# A minibinder on the strand edge and helices of a plant cytochrome P450

The starting design was a 67-residue minibinder set against a cytochrome P450 from a flowering plant.

Target sequence, possibly a single domain: MQDMFAAGTETTFIALEWAMSELIKNPAAMRRLQHEVRGGTTAAVAPHAGITSADALGTSATRYLKAVVKETLRLHPPVPLLLPRECMGDTDVLGCHVVKGTRVFVNAWAIHRDPATWHAPDDFLPERFLESEVDFRGGHFQFIPFGAGRRICPGMQFGLDTVELALANLVRMFDWDLPDGEALDMSDAPGLTTPRRVALRLVVRPFQCVGPLNLVD

Starting binder: MAMIIKAKEPLSKSDERKFKRFFEYVFKGNVTVRFNKKNNYIFIFPTDDDDDDDIDDIIDEFEEEDE

Backbone model:
């Protein structure tokens, strides 16, 4: 598990699962994301033009997408206690003396839900990241899905780009619903990583492209 | 962990290929996408070389629940 982001697939899939779950649970957020990645009335102009479509969408067409991913990682950090650390020497942590060799866990799950820091901490509100400079690069200790400080590894950033690309294309190309009569179970499974306890069950339809207005770049 | 997706109407072969190719590209081939034509389910699993037996068990249990 120390190489989980280099191994990549599990934590990236967990993040994608939770992002889709929250979007299904929050239809207004789903509609806003769909509108952004489909270019409003121009969504059909260049569908699937190259598999690197997040880059093709441009910065203004990914602003809400990035906010959705941040909010997903705030509520559902894939490794909620991060990676344990061992104290290399005696030190003080939060006013407590910690001896050399002690394993220390940082509870990112709790930090991300602290009401002293986060308004409506249990709500899925990607908008909170539209007006904020907070990001996952380790400079904001209230938001640490991958830890704090300068320890963002290159593989971690690549995995985040993968989640953004996956999510953008899923909501661009398809419409999503819950199966009739099903409630969405948002519980997680216990473990070092926290996937959904119950497999995510969705209904899909291909998005029918309407003729775009002839907009040019 | 898995995504289990019901296609409300059968996907075209073109849409199936897009769906499968997309997931394989995004996850660098470390994902399995299986289409069940009998009930229009799509199963998406993060996989490596050691996971195939578990995937079949999960699909079998899900199909039993759906009946």

The binder's first strand paired with the target's strand at Leu200, Leu202 and Val204 through backbone hydrogen bonds. Its first helix laid Phe19, Phe22, Phe23 and Phe27 across a largely hydrophobic target surface that included Phe13, Leu170, Phe174 and Trp176.

Nothing here was measured: the structures and binding effects are a prediction model's presumably sensible guesses. Each variant was built on, and compared with, the best design so far, called the baseline.

## The N-terminus and helix edge

Met3Arg + Tyr25Val changed a methionine lying against the target's Phe13 and Glu17 and a tyrosine touching its Leu165. Predicted affinity was lower, and the binder could not be placed reliably. Burying charge beside a phenyl ring may have been costly, but the mutations were not separated.

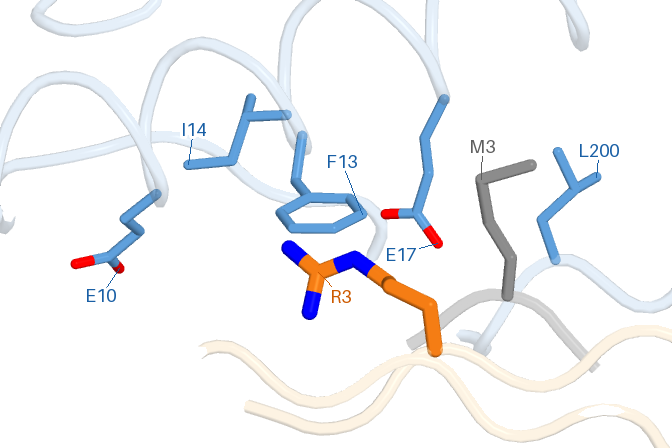
Met3Arg near the target's Phe13 and Glu17, with the old side chain gray, the new one orange and target residues blue. The close-ups each come from a single predicted structure, whose polar contacts are dashed; the description keeps to bonds found in a majority of the models.

Met1Gly + Ala2Leu altered the binder's tip. Met1 had touched the target's Glu10, Phe13 and Ile14, while Ala2 made backbone hydrogen bonds to its Glu17 and Leu200. This variant was expected to be a much stronger binder and became the baseline. Leu2 kept those bonds and reached the target's Ala199, while Gly1 only grazed the surface. Extra hydrophobic contact or a less crowded tip could explain the gain.

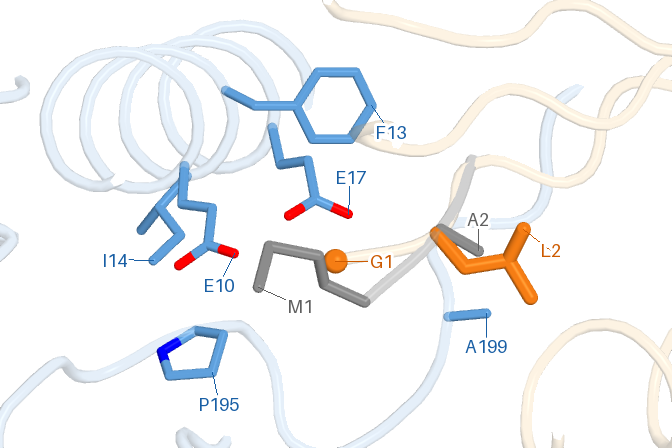
Met1Gly + Ala2Leu beside the target's Phe13, Glu17 and Ala199.

## The paired strand and its neighbors

Phe62His replaced a ring in the binder's second helix that rested on the target's Arg201. Predicted affinity was essentially unchanged, so the baseline stayed. His62 hydrogen-bonded to the arginine, perhaps an even trade for the lost packing.

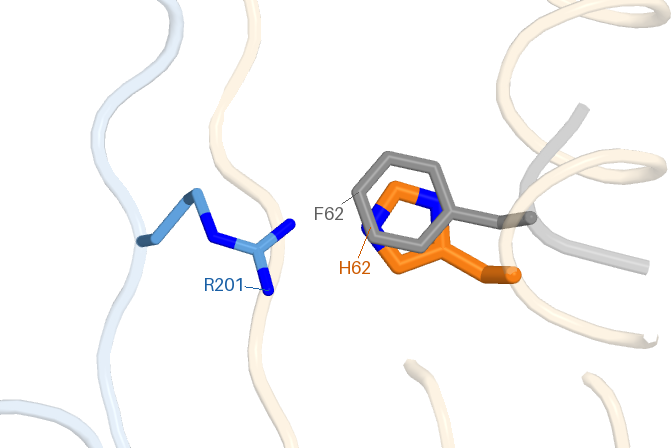
Phe62His next to the target's Arg201.

Ile4Leu + Phe62Trp changed that ring along with a strand residue touching the target's Ala199 and Arg201. Predicted affinity fell sharply. Both new side chains still met Arg201 and the strand pairing survived, but Leu4 lost Ala199. Isoleucine's branching near the backbone may suit the strand better, though the bulky tryptophan could also be responsible.

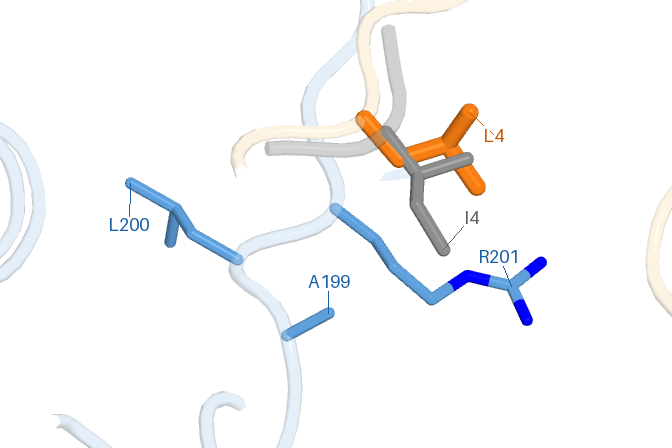
Ile4Leu beside the target's Ala199, Leu200 and Arg201.

In Ile5Leu + Val31Ala, the outgoing isoleucine touched the target's Trp176 and Val204, and the valine its Phe13. The result was expected to be a far weaker binder. Leu5 retained only Trp176, and Ala31 hardly reached Phe13. Thinner hydrophobic packing was a plausible cause, but this pair alone could not show which mutation mattered.

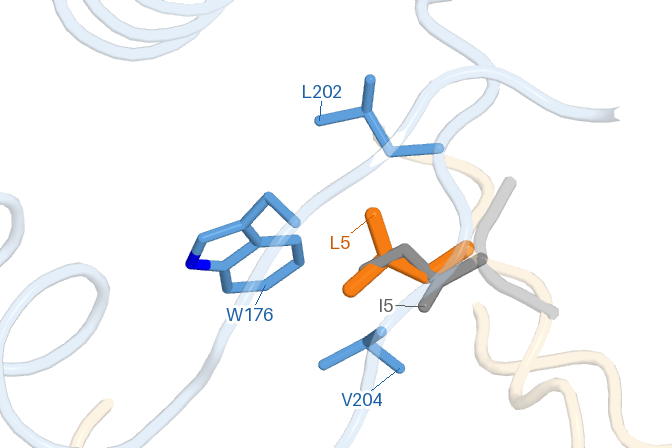
Ile5Leu with the target's Trp176, Leu202 and Val204.

Ile4Leu + Ala7Asn + Lys8Thr + Val26Thr spanned strand and helix. On the target, Ile4 met Ala199 and Arg201, Ala7 brushed Val204, Lys8 bonded to Val204's backbone and touched Arg205, and Val26 sat against Thr162, Leu165 and Ala166. Predicted affinity was much lower, with no dependable binding arrangement. Ile4Leu was again a suspect, as was placing a hydroxyl in Val26's mostly nonpolar surroundings.

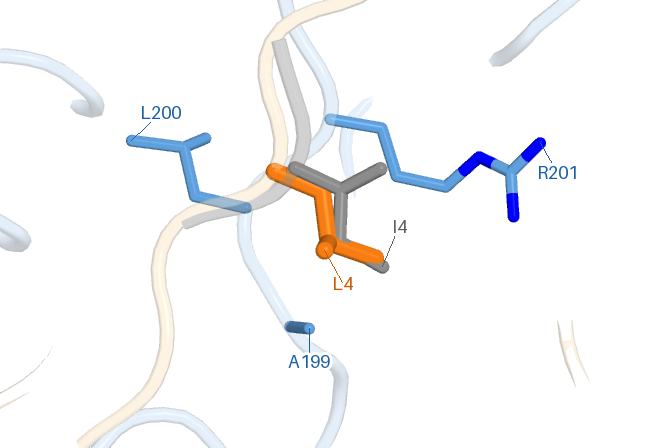
Ile4Leu near the target's Ala199, Leu200 and Arg201.

Ile44His + Phe62His put histidines where the binder touched the target's Phe13 and Arg201, respectively. Predicted affinity dropped steeply, and the binder's position became uncertain. Since Phe62His alone had been neutral, Ile44His was the likely cause: a polar ring probably fitted poorly in the hydrophobic cluster around Phe13.

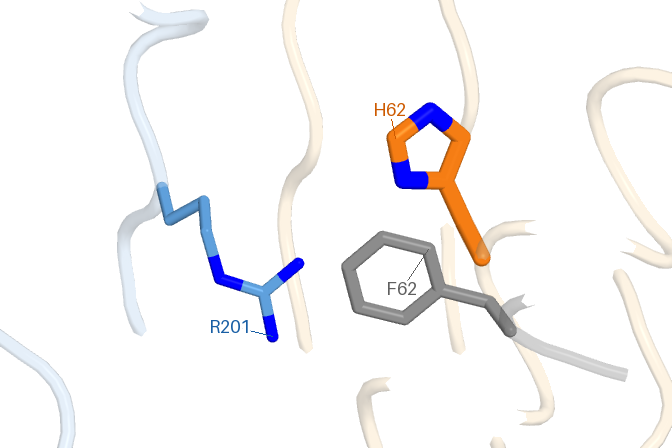
Phe62His alongside the target's Arg201.

## The helix face and flanking contacts

Phe22Ile shrank a side chain that contacted the target's Ile51, Ala166, Asn169 and Leu170. Predicted affinity was higher, and the mutation joined the baseline. Ile22 kept all those partners except Ile51, which the binder's Arg21 picked up. The binder's Lys18 and Phe19 also gained the target's Met173 and Val204, respectively, although Tyr25 lost its contact with Leu165. The smaller side chain may have let the helix settle more comfortably.

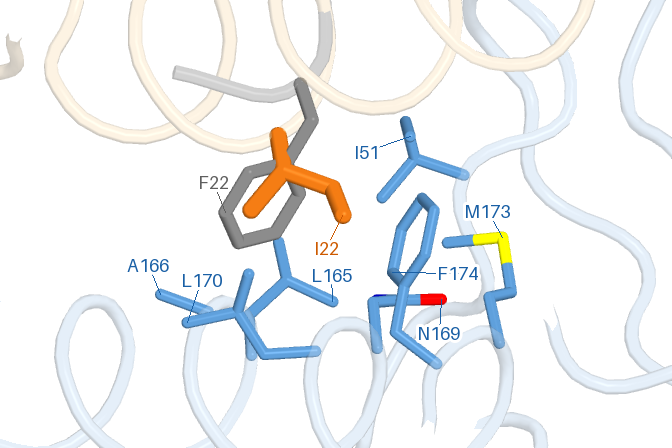
Phe22Ile among the target's Ile51, Ala166, Asn169 and Leu170.

Lys8Ala trimmed a loop residue that touched the target's Val203 and bonded to its Val204 backbone. Predicted affinity held steady, and the mutation was not kept. Ala8 preserved the bond and touched the target's Arg205, suggesting that the lysine side chain contributed little.

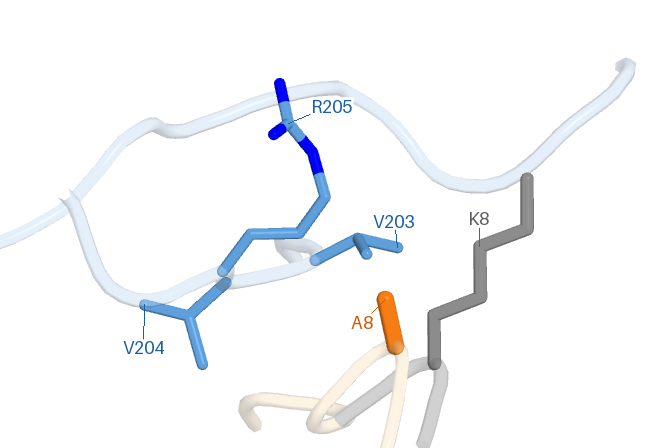
Lys8Ala beside the target's Val203, Val204 and Arg205.

Phe62Tyr added a hydroxyl to the ring resting on the target's Arg201. Expected binding strength was about the same, leaving the baseline in place. Tyr62 both lay against the arginine and hydrogen-bonded to it. Such a bond may earn little when water can satisfy the same groups.

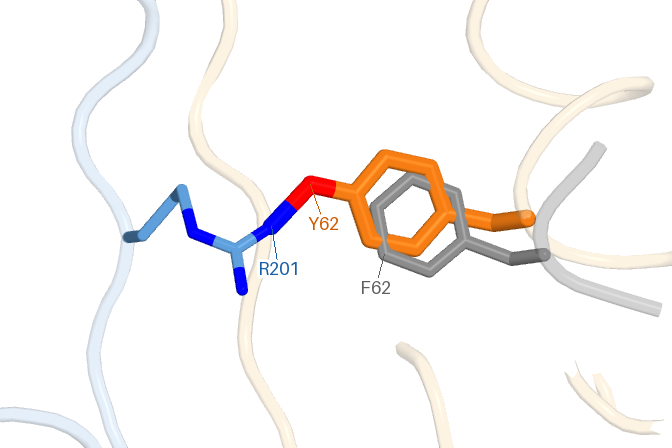
Phe62Tyr against the target's Arg201.

Ser14Glu + Phe19Leu + Arg21Leu + Phe62Tyr combined that mutation with changes along the first helix. On the target, Ser14 had hydrogen-bonded to Asp217, Phe19 had touched Phe174, Trp176 and Val204, and Arg21 had touched Ala49 and Ile51. The variant was expected to be a stronger binder, and all four mutations were carried forward.

Glu14 had no lasting target contact, Leu19 kept only Phe174, Leu21 met His48 and Ile51, and Tyr62 again bonded to Arg201. Leucine may suit the target's Ile51 better than arginine, but the contacts did not clearly explain the gain. Only Phe62Tyr had been tried alone, without benefit.

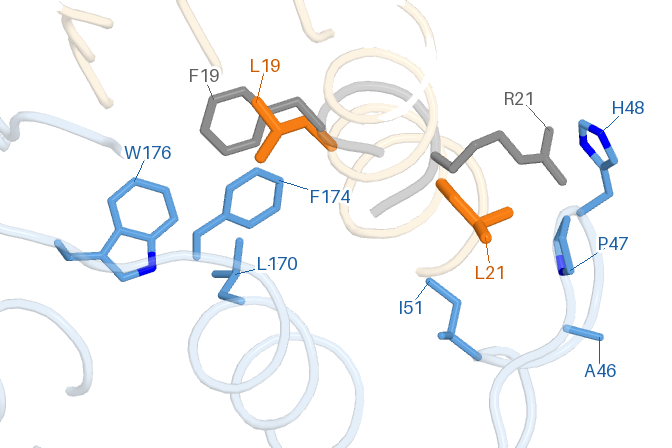
Phe19Leu and Arg21Leu with the target's His48, Ile51, Phe174 and Trp176.

## Where strand and helix meet the hydrophobic surface

Ile5Leu + Tyr25Lys changed the contact with the target's Trp176 and Val204, plus a tyrosine that now touched its Thr52. Predicted affinity barely moved, so neither mutation was adopted. Leu5 held both partners, while Lys25 found no stable one. The tyrosine's contact was apparently dispensable here.

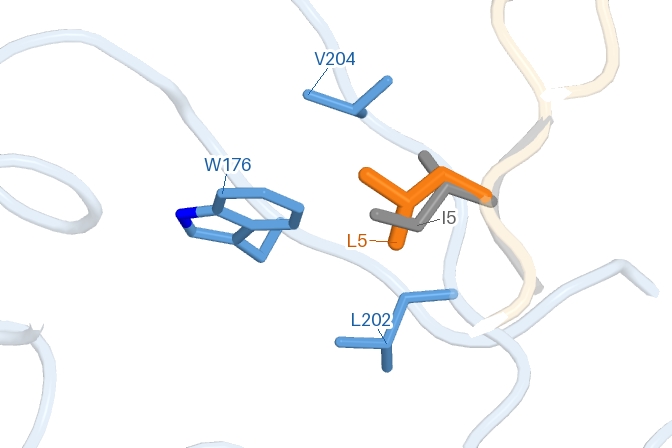
Ile5Leu next to the target's Trp176, Leu202 and Val204.

Ile5Arg + Ala7Lys + Leu21Ile + Phe27Glu came next. On the target, Ile5 touched Trp176 and Val204, Ala7 skimmed Val204, Leu21 met His48 and Ile51, and Phe27 nestled among Thr12, Phe13, Leu16 and Thr162. A much weaker binder was predicted, with no trustworthy placement. Charges at the hydrophobic positions 5 and 27 were the likeliest problem, since burying them means shedding water, though no mutation was isolated.

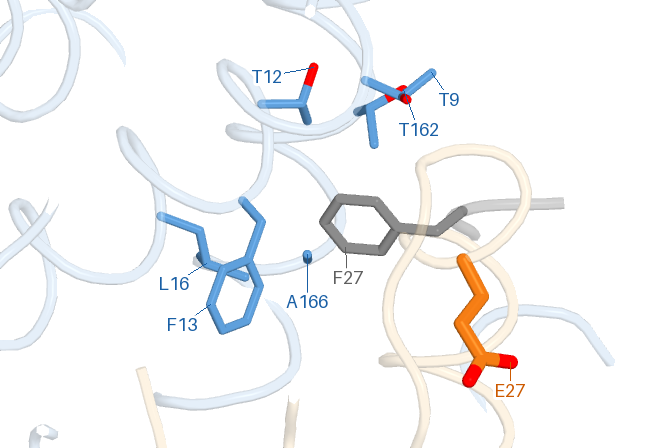
Phe27Glu amid the target's Thr12, Phe13, Leu16 and Thr162.

Ile5Leu + Leu11Met swapped hydrophobic residues at the target's Trp176 and Val204 and, in the binder's loop, at the target's Pro206. Predicted affinity was similar, and the baseline stood. Leu5 kept its contacts, while Met11 exchanged Pro206 for the target's Phe174, perhaps a comparable nonpolar partner.

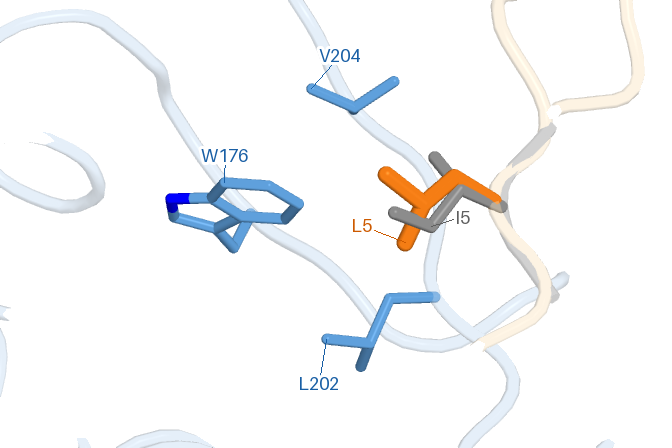
Ile5Leu near the target's Trp176, Leu202 and Val204.

Ile5Leu by itself changed only the side chain touching the target's Trp176 and Val204. It made no appreciable difference to predicted affinity and was not kept. Both contacts remained. This pointed to Val31Ala as the likelier cause of the earlier decline, although that pair had been built on a different baseline.

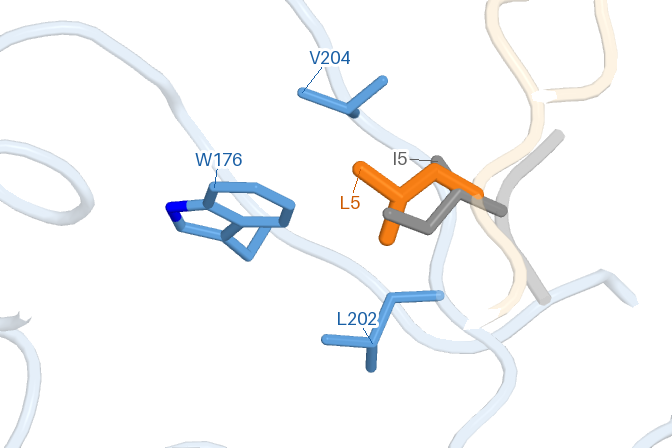
Ile5Leu facing the target's Trp176, Leu202 and Val204.

## What this target wants

The best design carried Met1Gly + Ala2Leu + Ser14Glu + Phe19Leu + Arg21Leu + Phe22Ile + Phe62Tyr. Its interface was modelled with confidence, and its predicted affinity was far higher than the starting design's.

Final binder: GLMIIKAKEPLSKEDERKLKLIFEYVFKGNVTVRFNKKNNYIFIFPTDDDDDDDIDDIIDEYEEEDE

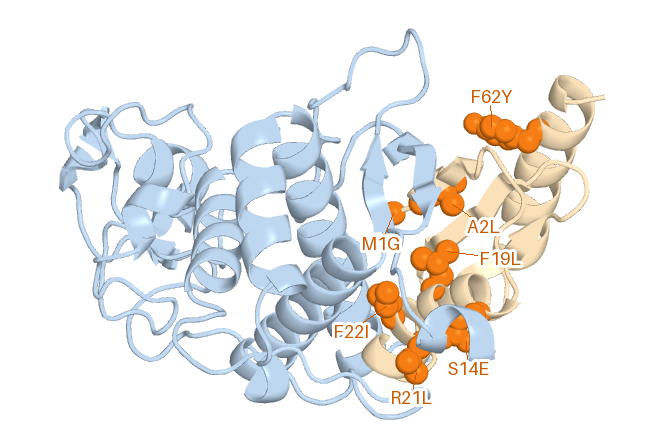
The final complex, with the target pale blue, the binder pale orange and the mutated side chains as orange spheres.

The predictions favor a binder strand whose positions 2, 4 and 6 pair with the target's Leu200, Leu202 and Val204. Gly1 with Leu2 was the preferred tip, and isoleucine the safer choice at position 4. Either isoleucine or leucine suited position 5, against the target's Trp176.

They also favor hydrophobic cover for the target's Phe13, supplied by the binder's Met3, Phe23, Phe27, Val31, Ile44 and Pro46. On the binder's helix, isoleucine was preferred over phenylalanine at position 22, and leucines at 19 and 21 were favored as part of a group. Positions 8, 11 and 25 tolerated some change, and extra hydrogen bonds from position 62 brought no predicted benefit on their own.

The main things to avoid appear to be charged or polar side chains at binder positions 3, 5, 26, 27 and 44, and a smaller one at 31. Those warnings are inferences, since each came from a variant with several mutations.